The binding site on this DUF1876 domain-containing protein poses a problem of mixed chemistry. Its β-strands display the rings of Phe, Trp and His among acidic and basic side chains, so a binder must cover nonpolar surface while accommodating charges of both signs.

Target sequence: MRTKTWTLRLDLFEEDDVTWVHAVLDTGDNRLESRTDAHRNPHDPPVPEIGDEYAAGRALVDLGNQLLRAGTADADANEPPLRG

Starting minibinder, 63 residues: SPRPVTEEEKRRFLRRAVKAAKKAKSRKELERLTREIAKEMGIESEVDIETIVSMAEFIAEKQ

Predicted complex (target, then binder):
């Protein structure tokens, strides 16, 4: 049995109704990152967590897409040739 | 032993790094300036310099 641990770190920075997010996924072999921001909509309540959730959510989706792209690329590069 | 860095100190650190990012001529220069800012603020650990540099670049580019 083989085990792996990946780490995901999000750092959130809030200023002037904007949340800036730095998201880093460390897979051991790779370090993937995403940087996003979100502005609080003036029609939303003045709750900073709304921008946090939007920016963090988009960063996580972006990391997920990066993983899927890497997985597709690795599968294509290692596809065995057709048997003769 | 290293002291904890408060949220206000992190905010000030990032603001200063953003100003440096607007005038730095290279990523390497920004890294140097950011380390100098950390030293001036007495921030010796717990704060990931690479995170601050990366976010300062991002914010400066969008402003």
């Amino acid at each position: 049995m083989r085990t792996k641990t990946w780490t995901l770190r999000l750092d959130l920075f809030e200023e002037d109704d904007v949340t800036w997010v730095h998201a880093v996924l460390d897979t051991g072999d790779n370090r993937l990152e995403s940087r996003t921001d979100a502005h609080r909509n003036p029609h939303d309540p003045p709750v900073p967590e709304i921008g946090d959730e939007y920016a963090a959510g988009r960063a996580l989706v972006d990391l997920g897409n990066q993983l899927l792209r890497a997985g597709t690329a690795d599968a294509d590069a290692n596809e065995p040739p057709l048997r003769g | 032993s290293p002291r904890p860095v408060t949220e206000e100190e992190k905010r000030r650190f990032l603001r200063r790094a953003v100003k440096a990012a607007k005038k730095a001529k290279s990523r390497k220069e920004l890294e140097r300036l950011t380390r100098e800012i950390a030293k001036e603020m007495g921030i010796e650990s717990e704060v990931d310099i690479e995170t601050i540099v990366s976010m300062a670049e991002f914010i400066a580019e969008k402003q």

The binder's third helix lies across target Phe13, Trp20 and His22, while its first helix reaches Phe13 and Glu15. All structures and outcomes here are computed, and none has been confirmed by experiment. Every substitution is in the binder, and each mutant is compared with the reference, the best design so far, which changes only when a mutant improves on it.

## Mutant 1

Glu50, in helix 3, grazes target Arg31. With Glu50 to Asp, predicted binding drops. The model finds no reliable pose; the shorter side chain may reach Arg31 less easily.

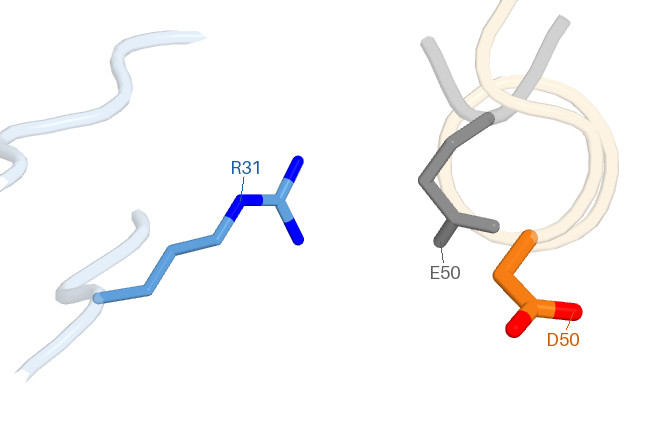
Glu50 to Asp beside target Arg31, with the old side chain gray, the new orange and the target blue. Dashes in these pictures mark polar contacts in a single prediction; the text counts only contacts that most of the models share.

## Mutant 2

This mutant combines Arg11 to Tyr, Leu14 to Ala, Glu50 to Tyr and Met55 to Leu. Arg11 and Glu50 graze target Glu14 and Arg31, respectively; Leu14 touches target Phe13, and Met55 spans Phe13, Trp20, Val21, His22 and Arg35.

Were the binder to take on all four, predicted binding would improve, so this becomes the reference. Tyr11 hydrogen-bonds to target Glu15, and Tyr50 to target Glu33 while lying against His22 and Arg31. Ala14 keeps target Phe13, Leu55 covers a smaller patch, and binder Lys10 gains a salt bridge to target Asp11. No single substitution can be credited.

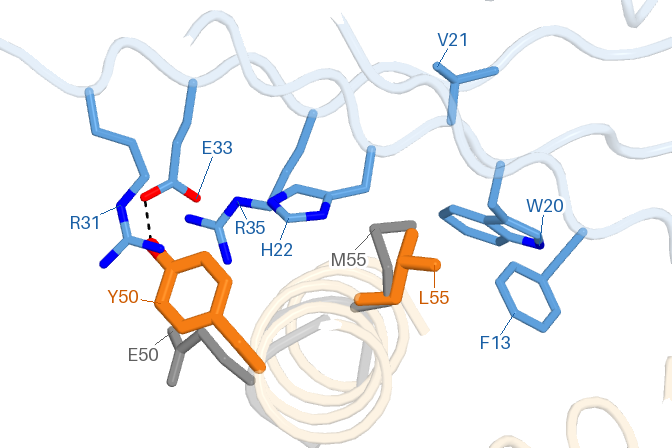
Met55 to Leu and Glu50 to Tyr near target Trp20, His22 and Glu33.

## Mutant 3

Leu55 rests on target Trp20, Val21 and His22. Bearing Leu55 to Met, the binder has about the same predicted affinity. Methionine adds target Phe13 and Arg35, but hydrogen bonds to Glu15 and Asp11 disappear elsewhere, perhaps offsetting the gain.

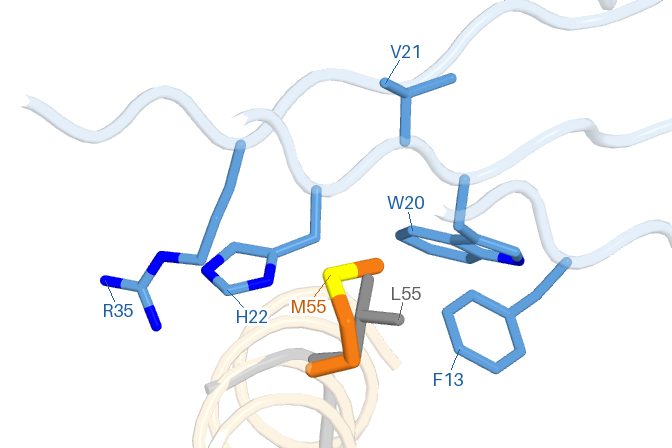
Leu55 to Met among target Phe13, Trp20 and His22.

## Mutant 4

Arg27, in helix 2, sits near the like-charged target Arg35. Should the binder carry Arg27 to Leu, its affinity is expected to fall sharply. No dependable pose emerges. Removing a repulsion ought to help, so the contacts do not explain this.

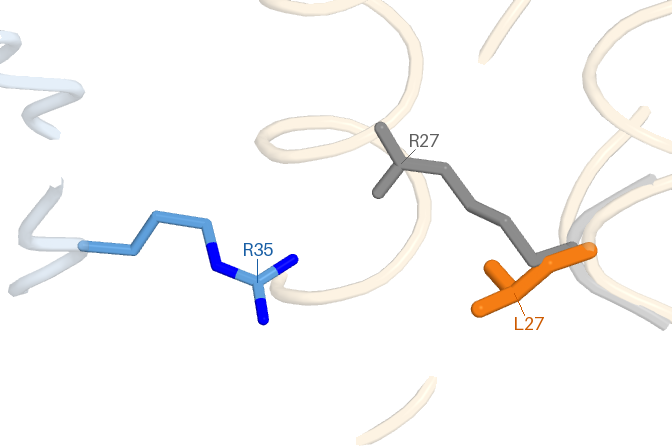
Arg27 to Leu, laid onto the reference pose, near target Arg35.

## Mutant 5

Val47 touches target Arg9, and Phe58 lies against target Trp20, Arg35 and Thr36. With Val47 to Gln and Phe58 to Tyr, modelled binding rises, and both are carried forward. Each keeps its packing and adds a hydrogen bond, Gln47 to target Arg9 and Tyr58 to target Asp37. Polar tips probably suit these charged neighbours, though the two contributions cannot be separated.

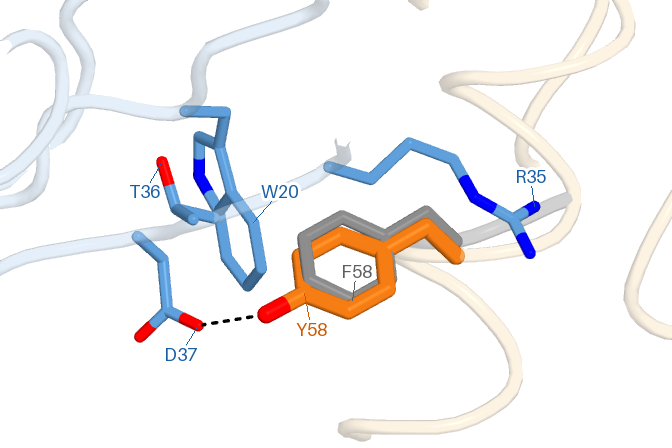
Phe58 to Tyr against target Trp20, Arg35, Thr36 and Asp37.

## Mutant 6

Leu55 now contacts target Phe13 and Trp20. Were this reference to take on Leu55 to Met, predicted binding would hardly change. Methionine also reaches target Val21, His22 and Arg35, but the cost of ordering its flexible chain may cancel the benefit.

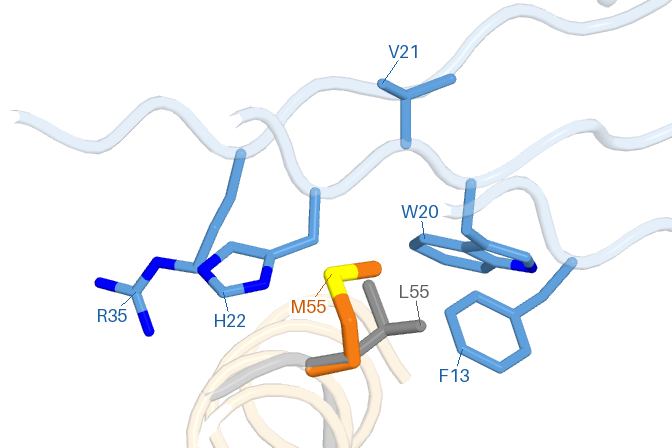
Leu55 to Met beside target Phe13, Trp20 and Arg35.

## Mutant 7

The substitutions are Lys10 to Gly, Ser54 to Thr, Glu57 to Trp and Ile59 to Tyr. The original residues' target partners include Asp11, His22, Arg35 and Trp20, respectively. Bearing all four, the binder is predicted to bind far less strongly. Its placement is uncertain; losing the salt bridges of Lys10 and Glu57 may contribute.

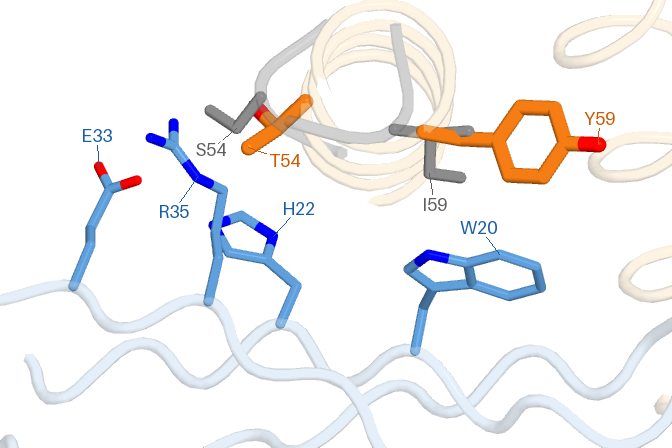
Ser54 to Thr and Ile59 to Tyr near target Trp20 and His22.

## Mutant 8

Lys10 pairs with target Asp11 and touches Phe13, while Ile59 leans on target Trp20. Should the binder carry Lys10 to Tyr and Ile59 to Trp, its computed affinity will fall steeply. The model cannot place it confidently. Either the lost charge or the added bulk could be responsible.

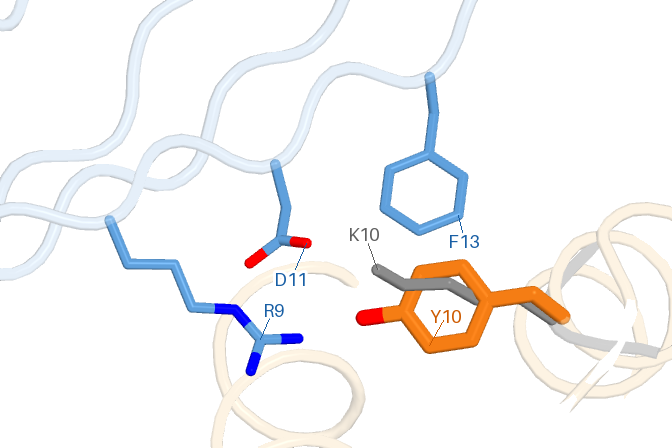
Lys10 to Tyr, laid onto the reference pose, near target Arg9, Asp11 and Phe13.

## Mutant 9

Asp48 forms a salt bridge with target Arg9, and Leu55 sits on target Phe13 and Trp20. With Asp48 to Leu and Leu55 to Lys, predicted binding drops sharply. No pose is trustworthy, plausibly because the pair removes an ion pair and puts a charge in a nonpolar contact.

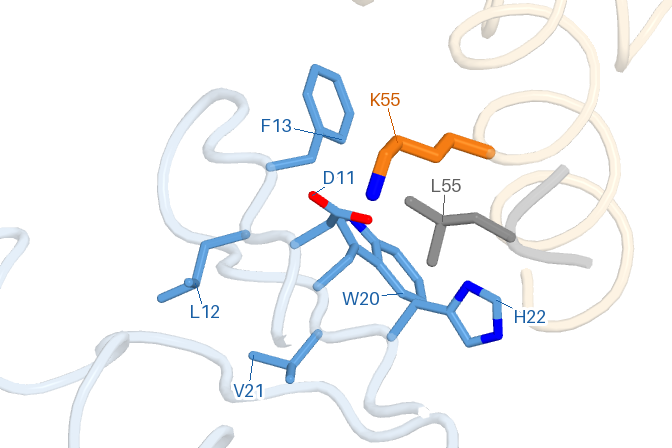
Leu55 to Lys among target Phe13, Trp20 and His22.

## Mutant 10

Tyr11 hydrogen-bonds to target Glu15. Were the binder to take on Tyr11 to Ala, modelled binding would stay about level. Alanine makes no lasting contact, which suggests that this bond is dispensable.

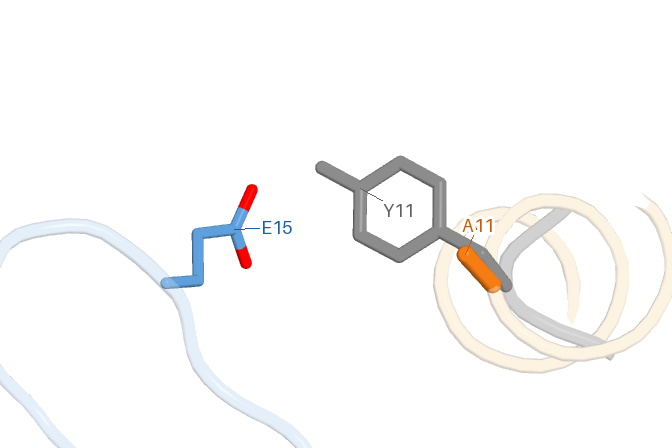
Tyr11 to Ala beside target Glu15.

## Mutant 11

This mutant combines Lys10 to Glu, Arg15 to Leu, Leu55 to Lys and Glu57 to Ile. Leu55 touches target Phe13 and Trp20; the others form salt bridges with target Asp11, Glu15 and Arg35, respectively. Bearing these substitutions, the binder has far lower predicted affinity. Its pose is unresolved, and both lost ion pairs and a charge at position 55 are plausible causes.

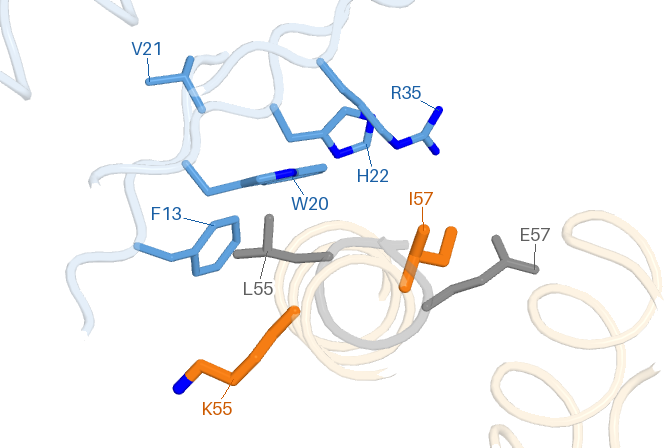
Leu55 to Lys and Glu57 to Ile near target Phe13, Trp20 and Arg35.

## Mutant 12

Tyr50 and Tyr58 pack against the strands and hydrogen-bond to target Glu33 and Asp37, respectively. Should the binder carry Tyr50 to Met and Tyr58 to Glu, its affinity is expected to fall greatly. No clear pose results. Glu58 may be at fault, since it removes a ring from beside target Trp20 and could repel Asp37.

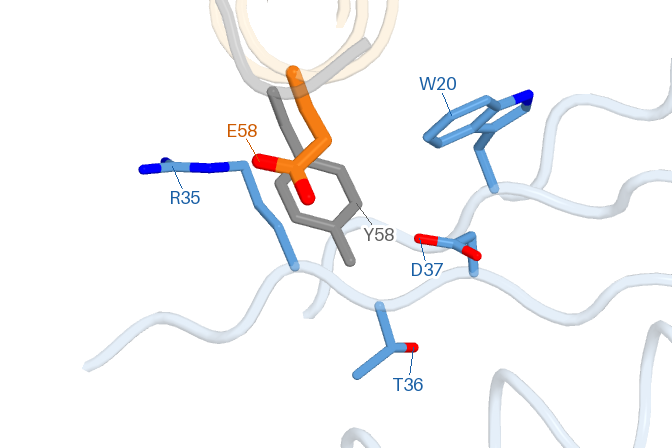
Tyr58 to Glu beside target Trp20 and Asp37.

## Mutant 13

Ala14, in helix 1, touches target Phe13. With Ala14 to Leu, which restores the starting residue, predicted binding rises, giving a new reference. Leucine probably covers the same ring more fully. Elsewhere, binder Tyr50 gains target Val24, while binder Leu55 loses target Trp20.

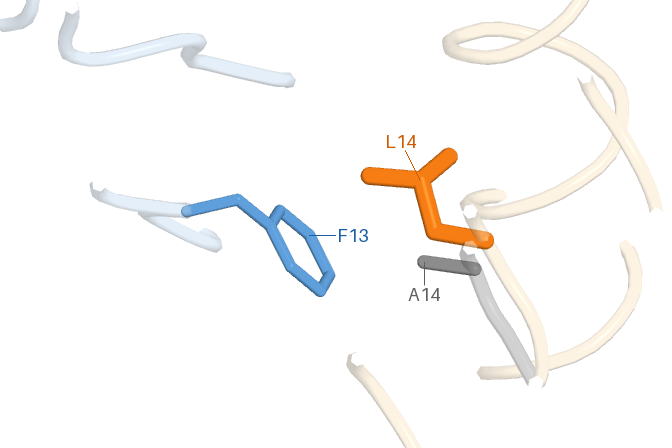
Ala14 to Leu against target Phe13.

## Mutant 14

Ser54 touches target His22 and hydrogen-bonds to Glu33, while Leu55 contacts target Phe13 and His22. Were the binder to take on Ser54 to Tyr and Leu55 to Val, the result would be a large predicted loss. Val55 keeps its partners, and Tyr54 retains a backbone hydrogen bond with target Arg35. However, Tyr54 now lies against target Glu33, which loses its hydrogen bonds to binder positions 50 and 54, suggesting crowding.

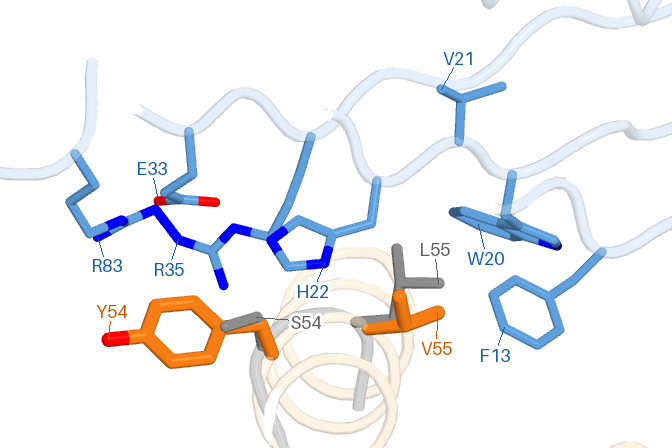
Ser54 to Tyr and Leu55 to Val near target Phe13, His22 and Glu33.

## Mutant 15

Tyr11 contacts target Glu15; Lys62 lies on target Trp20 and pairs with Asp37. Bearing Tyr11 to Asn and Lys62 to Glu, the binder binds far less strongly in the model. Asn11 only brushes target Phe13, and binder Lys10 loses its salt bridge. Glu62 keeps target Trp20 but faces the like-charged Asp37. Since position 11 tolerates alanine, charge reversal is the likelier cause.

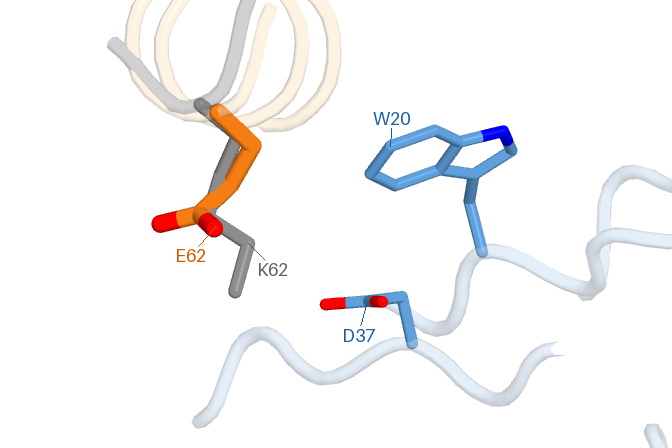
Lys62 to Glu beside target Trp20 and Asp37.

## Mutant 16

Glu57 forms a salt bridge with target Arg35. Should the binder carry Glu57 to Val, its predicted affinity will fall. Valine scarcely reaches the arginine, and binder Tyr50 loses target Val24. The missing ion pair is the simplest explanation.

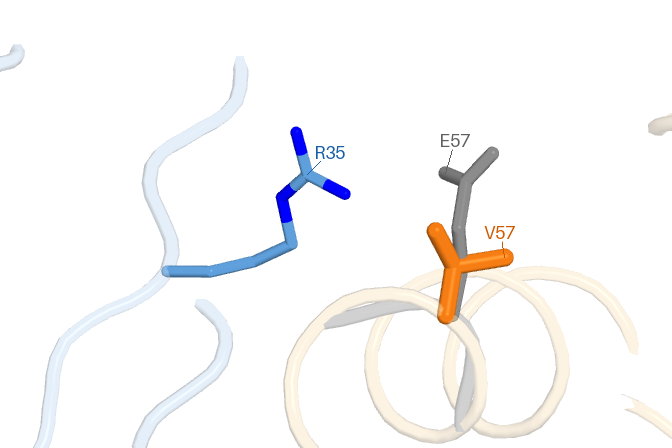
Glu57 to Val beside target Arg35.

## Mutant 17

The substitutions are Tyr11 to His, Gln47 to Lys, Glu57 to Trp and Tyr58 to Gln. The original residues make polar contacts with target Glu15, Arg9, Arg35 and Asp37, respectively. With all four, computed binding drops steeply. No convincing pose remains; repulsion from target Arg9, a lost salt bridge and lost ring packing could all contribute.

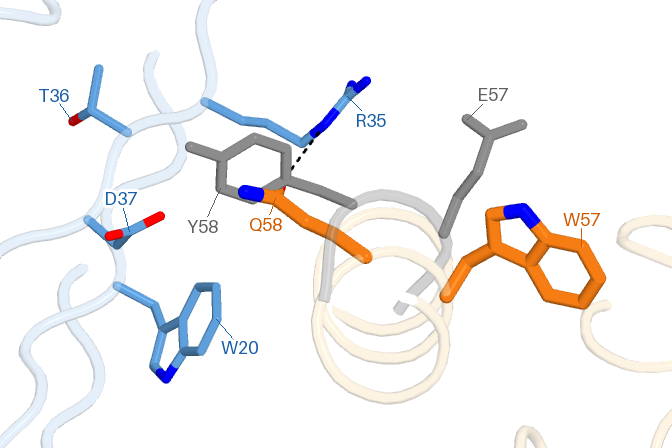
Tyr58 to Gln and Glu57 to Trp near target Trp20, Arg35 and Asp37.

## Mutant 18

Tyr50 lies against target His22, Val24 and Arg31 and hydrogen-bonds to Glu33. Were the binder to take on Tyr50 to Glu, predicted binding would be essentially unchanged. Glu50 forms a salt bridge with target Arg31, and binder Ser54 gains a hydrogen bond to target His22, apparently compensating for the ring.

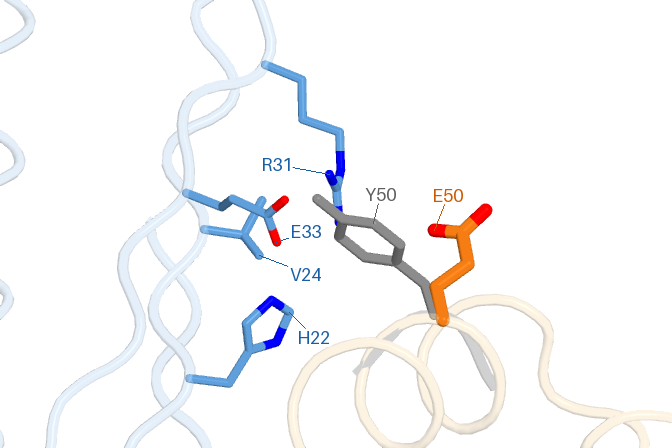
Tyr50 to Glu among target His22, Val24, Arg31 and Glu33.

## What the predictions favor

Mutant 13 is the best design, with predicted binding far better than the start. It carries Arg11 to Tyr, Val47 to Gln, Glu50 to Tyr, Met55 to Leu and Phe58 to Tyr, and its interface is confidently modelled.

Final sequence: SPRPVTEEEKYRFLRRAVKAAKKAKSRKELERLTREIAKEMGIESEQDIYTIVSLAEYIAEKQ

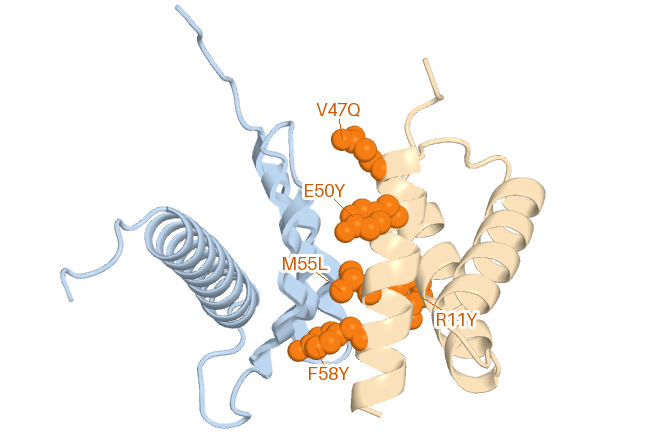
The final complex, with the target pale blue, the binder pale orange and side chains that differ from the start as orange spheres.

The predictions favor nonpolar cover for the target's rings. Binder Leu14, Ile52 and Leu55 meet target Phe13, while binder Tyr58 and Ile59 meet target Trp20. Leucine outperforms alanine at position 14, and leucine or methionine serves at 55.

Around this center they favor complementary polar groups. Binder Lys10, Asp48, Glu57 and Lys62 pair with target Asp11, Arg9, Arg35 and Asp37, respectively, although only Glu57 is tested alone. Binder Gln47 and Tyr58, favored as a pair, add hydrogen bonds to their packing. Position 50 accepts tyrosine or glutamate, and position 11 tyrosine or alanine.

Single substitutions argue against aspartate at binder position 50, valine at 57 and, for unexplained reasons, leucine at 27. Less directly, the combined mutants argue against charge at 55, large rings at 54 or 59, acids at 58 or 62, and the loss of Lys10.